User: The target is an NAD-dependent epimerase/dehydratase from the Microgenomates group.

Target sequence: MDCKIKHLNVKIDNRGWLAELIRSEDVGKSSFGQVLVTTALPGKTKGGHYHKRKTEWYCVIKGSALLSLTDMKTGKNYEIKMGTDNMVQVKIPPYYFHTIENIGDEEIYLIAYTSQVFDPNDPDTFTN

Starting nanobody sequence: QVQLQESGGGLVQPGGSLRLSCAASGFTSGGFSMSWVRQAPGEGREWVSDIFWRSGKPFYADSVKGRFTIARDNVKNTLYLLMDSLKSDDTAVYYCARALVVGTSDDEGYDHWGQGTQVTVSS

Computed backbone of the complex, before any changes:
Amino acid sequence: MDCKIKHLNVKIDNRGWLAELIRSEDVGKSSFGQVLVTTALPGKTKGGHYHKRKTEWYCVIKGSALLSLTDMKTGKNYEIKMGTDNMVQVKIPPYYFHTIENIGDEEIYLIAYTSQVFDPNDPDTFTN
Amino acid sequence: QVQLQESGGGLVQPGGSLRLSCAASGFTSGGFSMSWVRQAPGEGREWVSDIFWRSGKPFYADSVKGRFTIARDNVKNTLYLLMDSLKSDDTAVYYCARALVVGTSDDEGYDHWGQGTQVTVSS
Repeated sequence: MDCKIKHLNVKIDNRGWLAELIRSEDVGKSSFGQVLVTTALPGKTKGGHYHKRKTEWYCVIKGSALLSLTDMKTGKNYEIKMGTDNMVQVKIPPYYFHTIENIGDEEIYLIAYTSQVFDPNDPDTFTN
Repeated sequence: QVQLQESGGGLVQPGGSLRLSCAASGFTSGGFSMSWVRQAPGEGREWVSDIFWRSGKPFYADSVKGRFTIARDNVKNTLYLLMDSLKSDDTAVYYCARALVVGTSDDEGYDHWGQGTQVTVSS
């Protein structure tokens, strides 16, 4: 699997928690891309596409989510449980079809960094 | 720095029981998963069970459901695998591992491994 996965370094004290989600060495030295947040209510699924040029880095910081990946070159499928019980960063390179489903009972919060800003004239977003 | 050390392996008769332990250190939070993965002689690694450390929610391979129980002790920082109704097919080296991906036999789904403990079920 070309999708690199790593644990987030989560620091907790009696006031709450902190986690570094994405560092510059994770994404390289290119121009700043785009950071976004998206949420999903229980049972809902988002995504359903792949990119030919963009790389994305996903972190689920609240709730319970199932990230499903399909390598478009081989057809091989992968599933990664993410969220409060498994705090990971997942790198999604080009040509990986991906969906994210809320499999828990509370709203999920997905933080994503994309290597390129969304451009409506060239969205680089493909369905299957 | 995460460190994992298994213990509790040994020789048992078919139908017997065994409890494996994994002493864990270097954790900074509970937002991770721990797993048992086994390797029989001449075979690849086989996922056995996971547990979400924070919630205690367990997951099991079909081959061990109803016979094995995964548990953890947050105070002692210890992972357990309680194995009942052991069969000759359960003979393997059992590894404790910290999982990036639950339910996988792929080595890339884990970022730390213990050294393993041998379980032998006499035929």

Expert: All structures here are modelled, so every effect on binding is a prediction rather than a measurement.

User: Numbering each chain sequentially, the first round changes the binder's Gly31 to Phe and Pro58 to Thr. Is that better, worse or a tie?

Expert: Better, by prediction. Gly31, in CDR1, offers only a backbone hydrogen bond to the target's Met87. Phe31 keeps that bond and lays its ring against the target's Val10, Ile12, Trp17 and Met87. The binder's Ser29 also gains contact with target Ile12, while its Arg54 loses a hydrogen bond to the backbone of target Thr84.

Position 58, in CDR2, makes no lasting contact as either residue. Covering the hydrophobic patch is therefore the likelier benefit, although the changes are not tested separately. Both carry forward into the parent, the best design so far, on which each round builds.

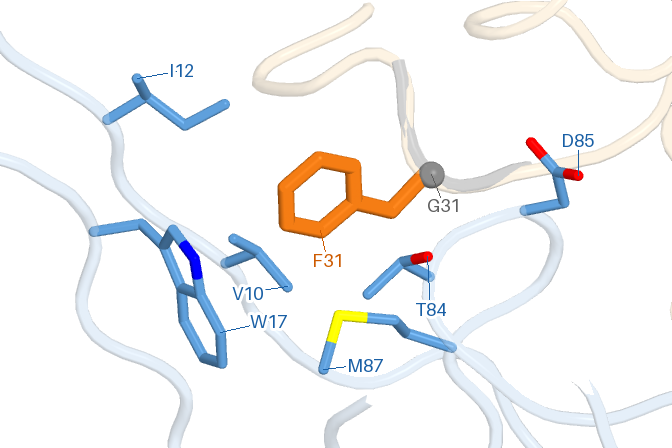
Gly31 to Phe, with the old side chain gray, the new one orange, and target residues including Val10, Ile12, Trp17 and Met87 blue. Only one of the repeated predictions is pictured each time, with dashes for its possible hydrogen bonds; the text follows the consensus of the predictions, so the two can differ.

User: What consequence do Phe31 to Trp and Leu100 to Asp have for binding?

Expert: Predicted binding becomes much weaker, and the parent stays. The parent's Leu100, in CDR3, rests against the target's Ile5, Lys6 and His7, with a backbone hydrogen bond to Asn86. Aspartate would put a charge where a nonpolar side chain fits, and tryptophan may be too large for the place of Phe31. The variant has no reliable modelled position, and either change could be responsible.

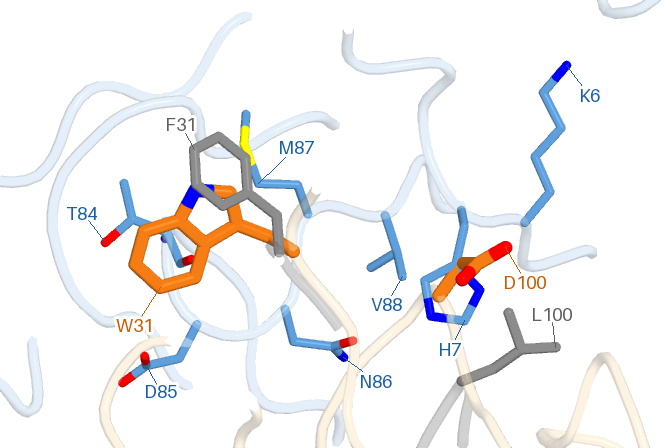
Phe31 to Trp and Leu100 to Asp, overlaid on the parent's pose, near target Lys6, His7, Asn86 and Met87.

User: Does Ser29 to Leu favour or disfavour binding?

Expert: It strongly disfavours predicted binding and is dropped. The binder's Ser29 lies against the target's Val10 and Ile12, which might seem good partners for leucine. Yet the variant cannot be placed with confidence, which suggests that this part of CDR1 needs a small residue, for reasons of space or loop shape.

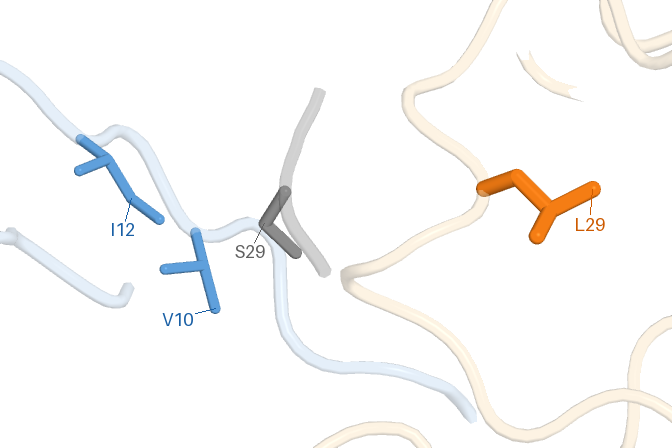
Ser29 to Leu, overlaid on the parent's pose, beside target Val10 and Ile12.

User: How does binding shift, if at all, with Val102 to Arg?

Expert: It shifts sharply downward in the prediction, so valine stays. In the parent, this CDR3 residue leans on the target's Lys81. Arginine would bring a long, positively charged side chain up to that lysine. Repulsion or crowding is plausible, though no dependable pose shows either.

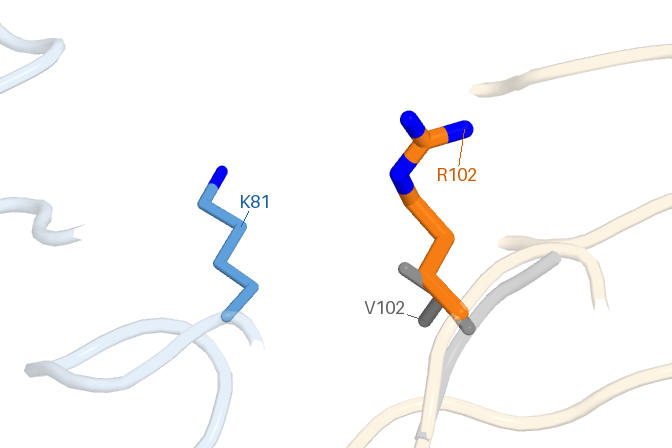
Val102 to Arg, next to target Lys81.

User: Does a variant with Phe31 to Gly and Val102 to Phe hold the target more tightly?

Expert: Seemingly not; its predicted grip loosens greatly, and neither change is kept. Glycine removes the ring that covers the target's patch around Trp17, while phenylalanine adds bulk beside the target's Lys81. The binder finds no convincing position, and the cost of each change cannot be separated.

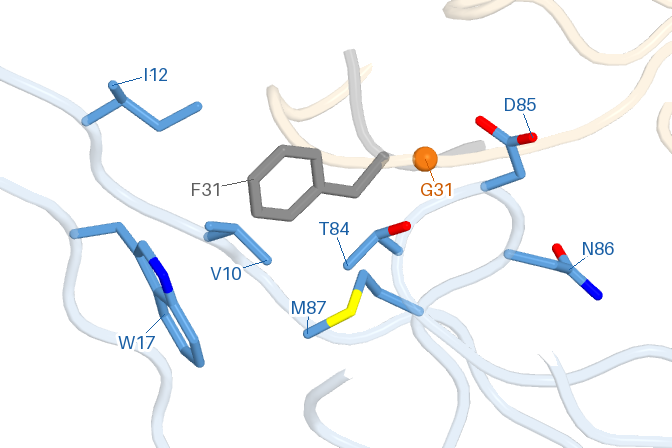
Phe31 to Gly, facing target Val10, Ile12, Trp17 and Met87.

User: Is binding preserved, improved or reduced following Leu100 to Glu?

Expert: Greatly reduced, as computed, so leucine remains. This change alone leaves the binding arrangement uncertain. The nearby target Lys6 might seem to invite an acid, but the parent's leucine lies along the strand from target Ile5 to His7. That nonpolar contact probably matters more than a possible charge pair, which also fits the earlier aspartate variant.

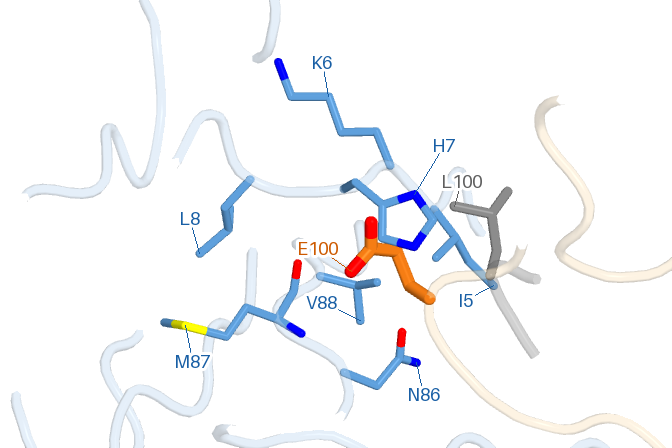
Leu100 to Glu, overlaid on the parent's pose, near target Ile5, Lys6, His7 and Asn86.

User: How would you tag Phe31 to Asn with Val101 to Tyr: better, worse or tie?

Expert: Worse, by a wide predicted margin, and the parent stands. Asparagine is small and polar, an unlikely substitute for a ring on a hydrophobic patch. The binder's Val101, in CDR3, only grazes the target's Ile5, Glu79 and Ile80, but that need not mean there is room for tyrosine. Without a trustworthy pose, both explanations stay open.

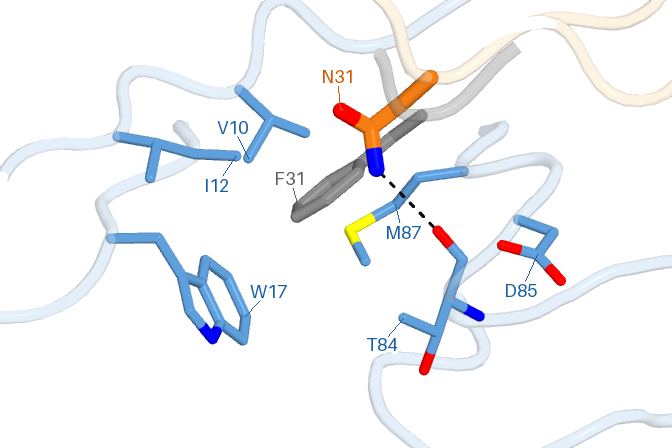
Phe31 to Asn, among target Val10, Ile12, Trp17 and Met87.

User: What happens to binding with Ser29 to Ile and Phe31 to Tyr?

Expert: It is predicted to become much weaker, so both are discarded. The two parent residues share the target's Val10 and Ile12, and the variant has no settled placement. Isoleucine may run into the same difficulty as leucine at position 29, while tyrosine adds a hydroxyl to nonpolar surroundings. Since enlarging position 29 can be costly alone, this says little about tyrosine itself.

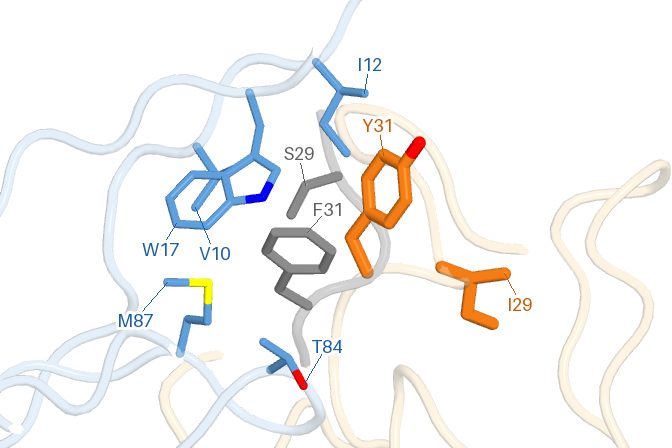
Ser29 to Ile and Phe31 to Tyr, overlaid on the parent's pose, with target Val10, Ile12, Trp17 and Met87.

User: Comment on whether Arg54 to Tyr with Phe59 to Val favours or disfavours binding.

Expert: The pair strongly disfavours modelled binding and is not carried forward. Both sit in CDR2. The parent's Arg54 only brushes the target's Thr84 and Asp85, whereas Tyr54 settles against Thr84. Val59, however, loses the contact that Phe59 makes with the target's Lys81.

Elsewhere, the binder's Phe31 gains contact with target Thr84 and its Ser33 hydrogen-bonds to the backbone of target Asp85, while its Phe32 leaves target His7. Losing a positive charge near Asp85 may matter, but these mixed gains and losses do not clearly explain so large a drop.

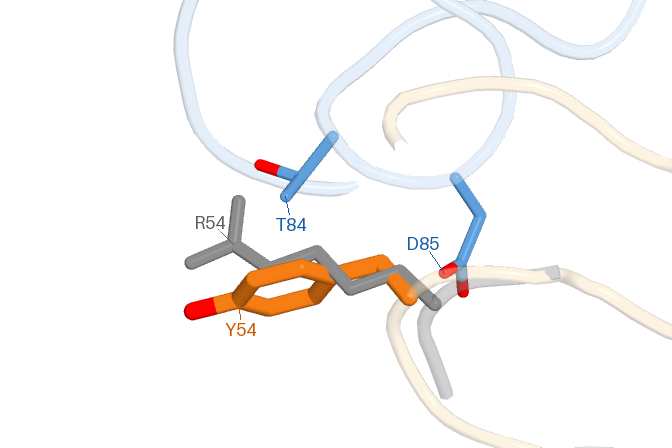
Arg54 to Tyr, beside target Thr84 and Asp85.

User: Can you tell me how binding shifts, if at all, with Val101 to Asn and Asp111 to Asn?

Expert: The expected shift is steeply downward, leaving the parent in place. Its Asp111, in CDR3, hydrogen-bonds to the target's His7, and neutral asparagine may be a poorer partner. At position 101, asparagine puts a polar group near the target's Ile5 and Ile80. The modelled complex is too uncertain to tell which matters more.

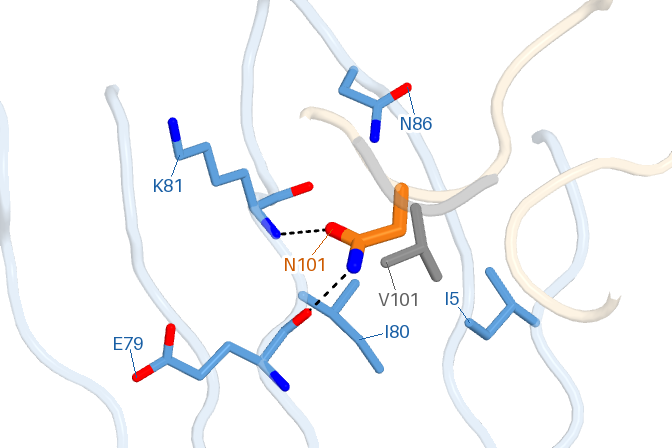
Val101 to Asn, near target Ile5, Glu79 and Ile80.

User: With Ser33 to Tyr and Phe52 to Tyr, does the binder hold on more tightly?

Expert: Seemingly not; the computed grip is far looser, so neither is adopted. In the parent, Ser33 of CDR1 sits just within reach of the target's Asp85 and Asn86, and Phe52 of CDR2 presses on the target's Lys81 and Asp85. A new ring and an extra hydroxyl might crowd that target loop, though no credible pose confirms it.

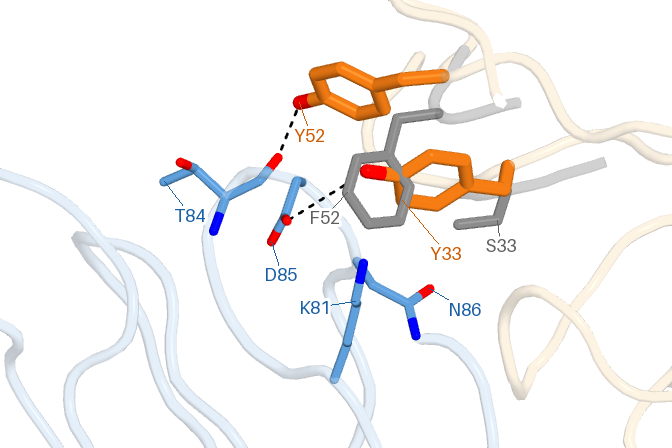
Ser33 to Tyr and Phe52 to Tyr, around target Lys81, Asp85 and Asn86.

User: Following Ser55 to Asn, is binding preserved, improved or reduced?

Expert: Reduced, according to the prediction, and serine is retained. Either residue at this CDR2 position hydrogen-bonds to the target's Asp85. The losses appear elsewhere: binder Phe52 comes away from target Lys81, and binder Arg98 loses its hydrogen bond to target His7. The longer side chain may keep its own bond at the price of nudging the binder out of place.

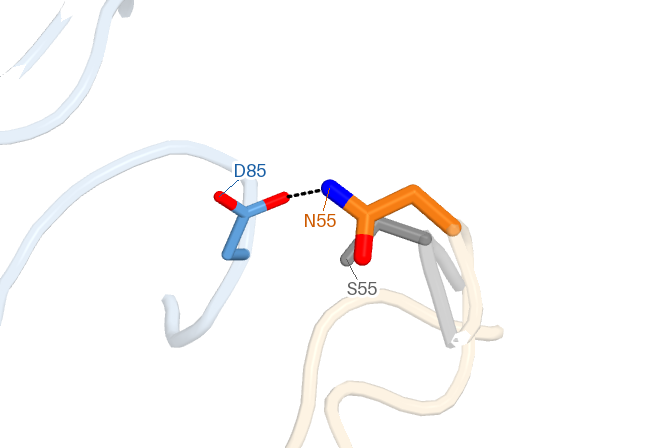
Ser55 to Asn, next to target Asp85.

User: Is Phe59 to Arg with Arg98 to Tyr better, worse or a tie?

Expert: Far worse in predicted binding, so the parent is unchanged. Its Arg98, in CDR3, both rests against and hydrogen-bonds to the target's His7, which a rigid tyrosine may not manage. Arginine at position 59 would also set a positive charge by the target's Lys81. No clear binding mode emerges, and neither change can be singled out.

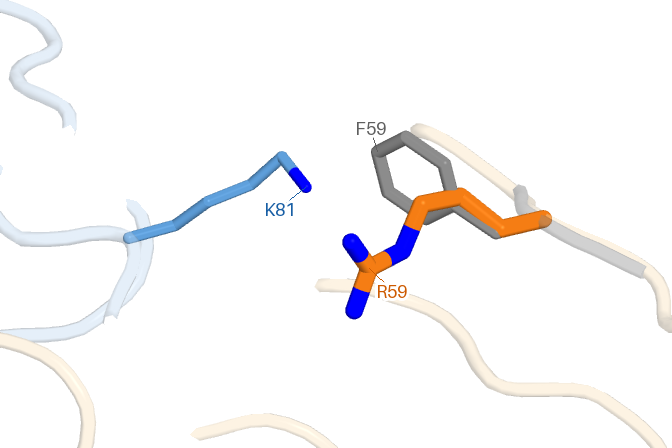
Phe59 to Arg, overlaid on the parent's pose, beside target Lys81.

User: What consequence does Arg98 to Phe have on its own?

Expert: Binding is expected to become much weaker, and arginine stays. A phenyl ring could in principle stack on the target's His7, but it lacks arginine's charge, flexibility and hydrogen-bonding groups. The variant's placement is unreliable, so the cause is an inference, but the result fits the tyrosine variant: a ring appears to be a poor replacement here.

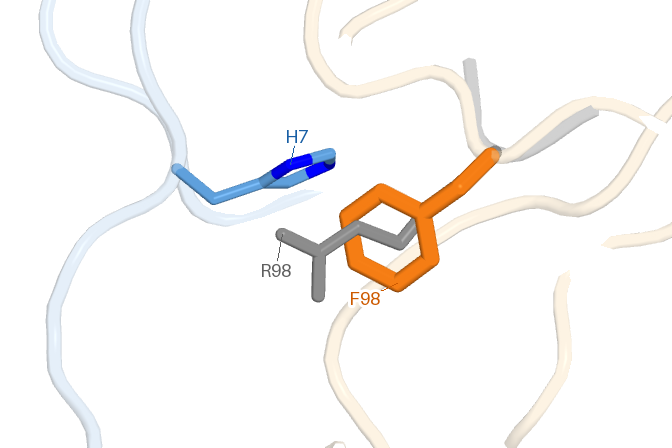
Arg98 to Phe, overlaid on the parent's pose, beside target His7.

User: Do Thr28 to Arg and Phe32 to Arg together favour or disfavour binding?

Expert: They heavily disfavour it in the model and are set aside. In the parent's CDR1, Thr28 skims the target's Val10 and Phe32 lies against the target's His7. The pair removes an aromatic contact and adds positive charge, some of it near a histidine that binder Arg98 already engages. That may be why no well-defined complex results, though the changes are not separated.

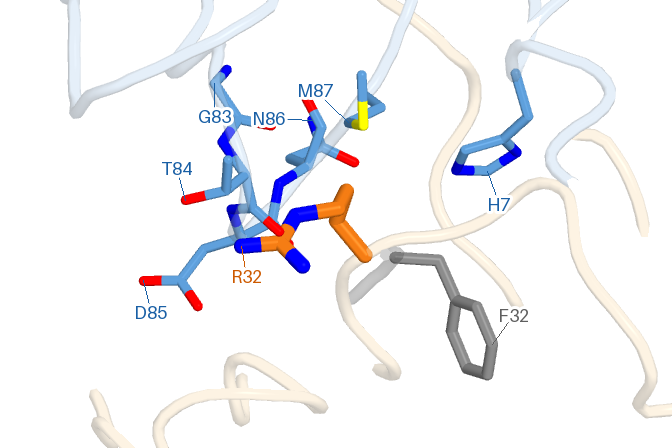
Phe32 to Arg, overlaid on the parent's pose, near target His7, Asp85 and Asn86.

User: Which way, if any, does binding shift with Ser33 to Pro?

Expert: It shifts upward in the prediction, and this variant becomes the parent. Where serine makes only glancing contact with the target's Asp85 and Asn86, proline nestles against Asn86. Its compact ring may fill a small gap, and its restricted backbone may steady CDR1. The gain comes even though binder Phe59 loses contact with target Lys81.

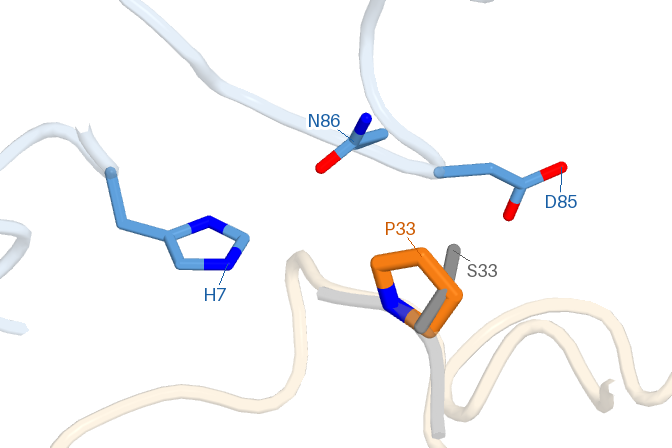
Ser33 to Pro, with target His7, Asp85 and Asn86.

User: Which design ranks highest overall?

Expert: The one combining Gly31 to Phe, Ser33 to Pro and Pro58 to Thr. Its predicted binding is far better than that of the start, and its interface is modelled with confidence.

Final sequence: QVQLQESGGGLVQPGGSLRLSCAASGFTSGFFPMSWVRQAPGEGREWVSDIFWRSGKTFYADSVKGRFTIARDNVKNTLYLLMDSLKSDDTAVYYCARALVVGTSDDEGYDHWGQGTQVTVSS

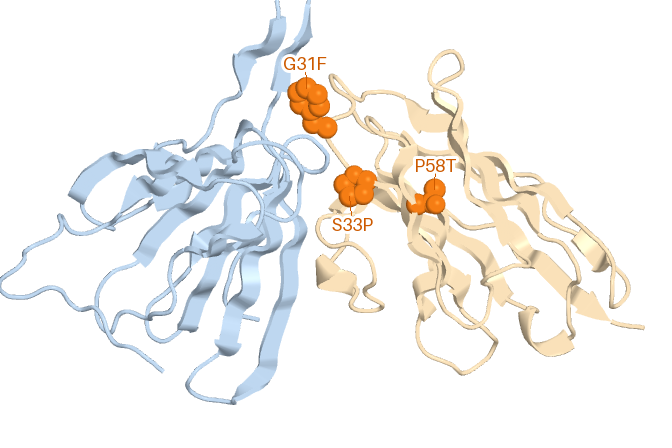
The whole final complex, with the target pale blue, the binder pale orange and the side chains that differ from the start as orange spheres.

User: What does this target want from a binder?

Expert: In CDR1, the predictions favour phenylalanine at position 31, covering the target's Val10, Ile12, Trp17 and Met87, although every alternative there comes paired with another change. They favour compact neighbours too: serine at 29 and proline at 33. In the final model, binder Thr28 and Phe32 add hydrogen bonds to the target backbone at Val10 and Asp85, respectively.

In CDR2, they favour polar partners for the target's Thr84 and Asp85. The final binder's Arg54 hydrogen-bonds to Thr84 and forms a salt bridge with Asp85, its short Ser55 hydrogen-bonds to Asp85, and its Phe52 rests against that same residue.

In CDR3, they favour nonpolar Leu100 along the target strand from Ile5 to His7, and small Val102 against target Lys81. The binder's Arg98 and the backbone of its Ala99 engage target His7.

The clearest things to avoid, each predicted to weaken binding alone, are leucine at binder position 29, asparagine at 55, phenylalanine at 98, glutamate at 100 and arginine at 102. Overall, the predictions favour covering the hydrophobic patch with a ring while keeping the closely fitted positions around it compact.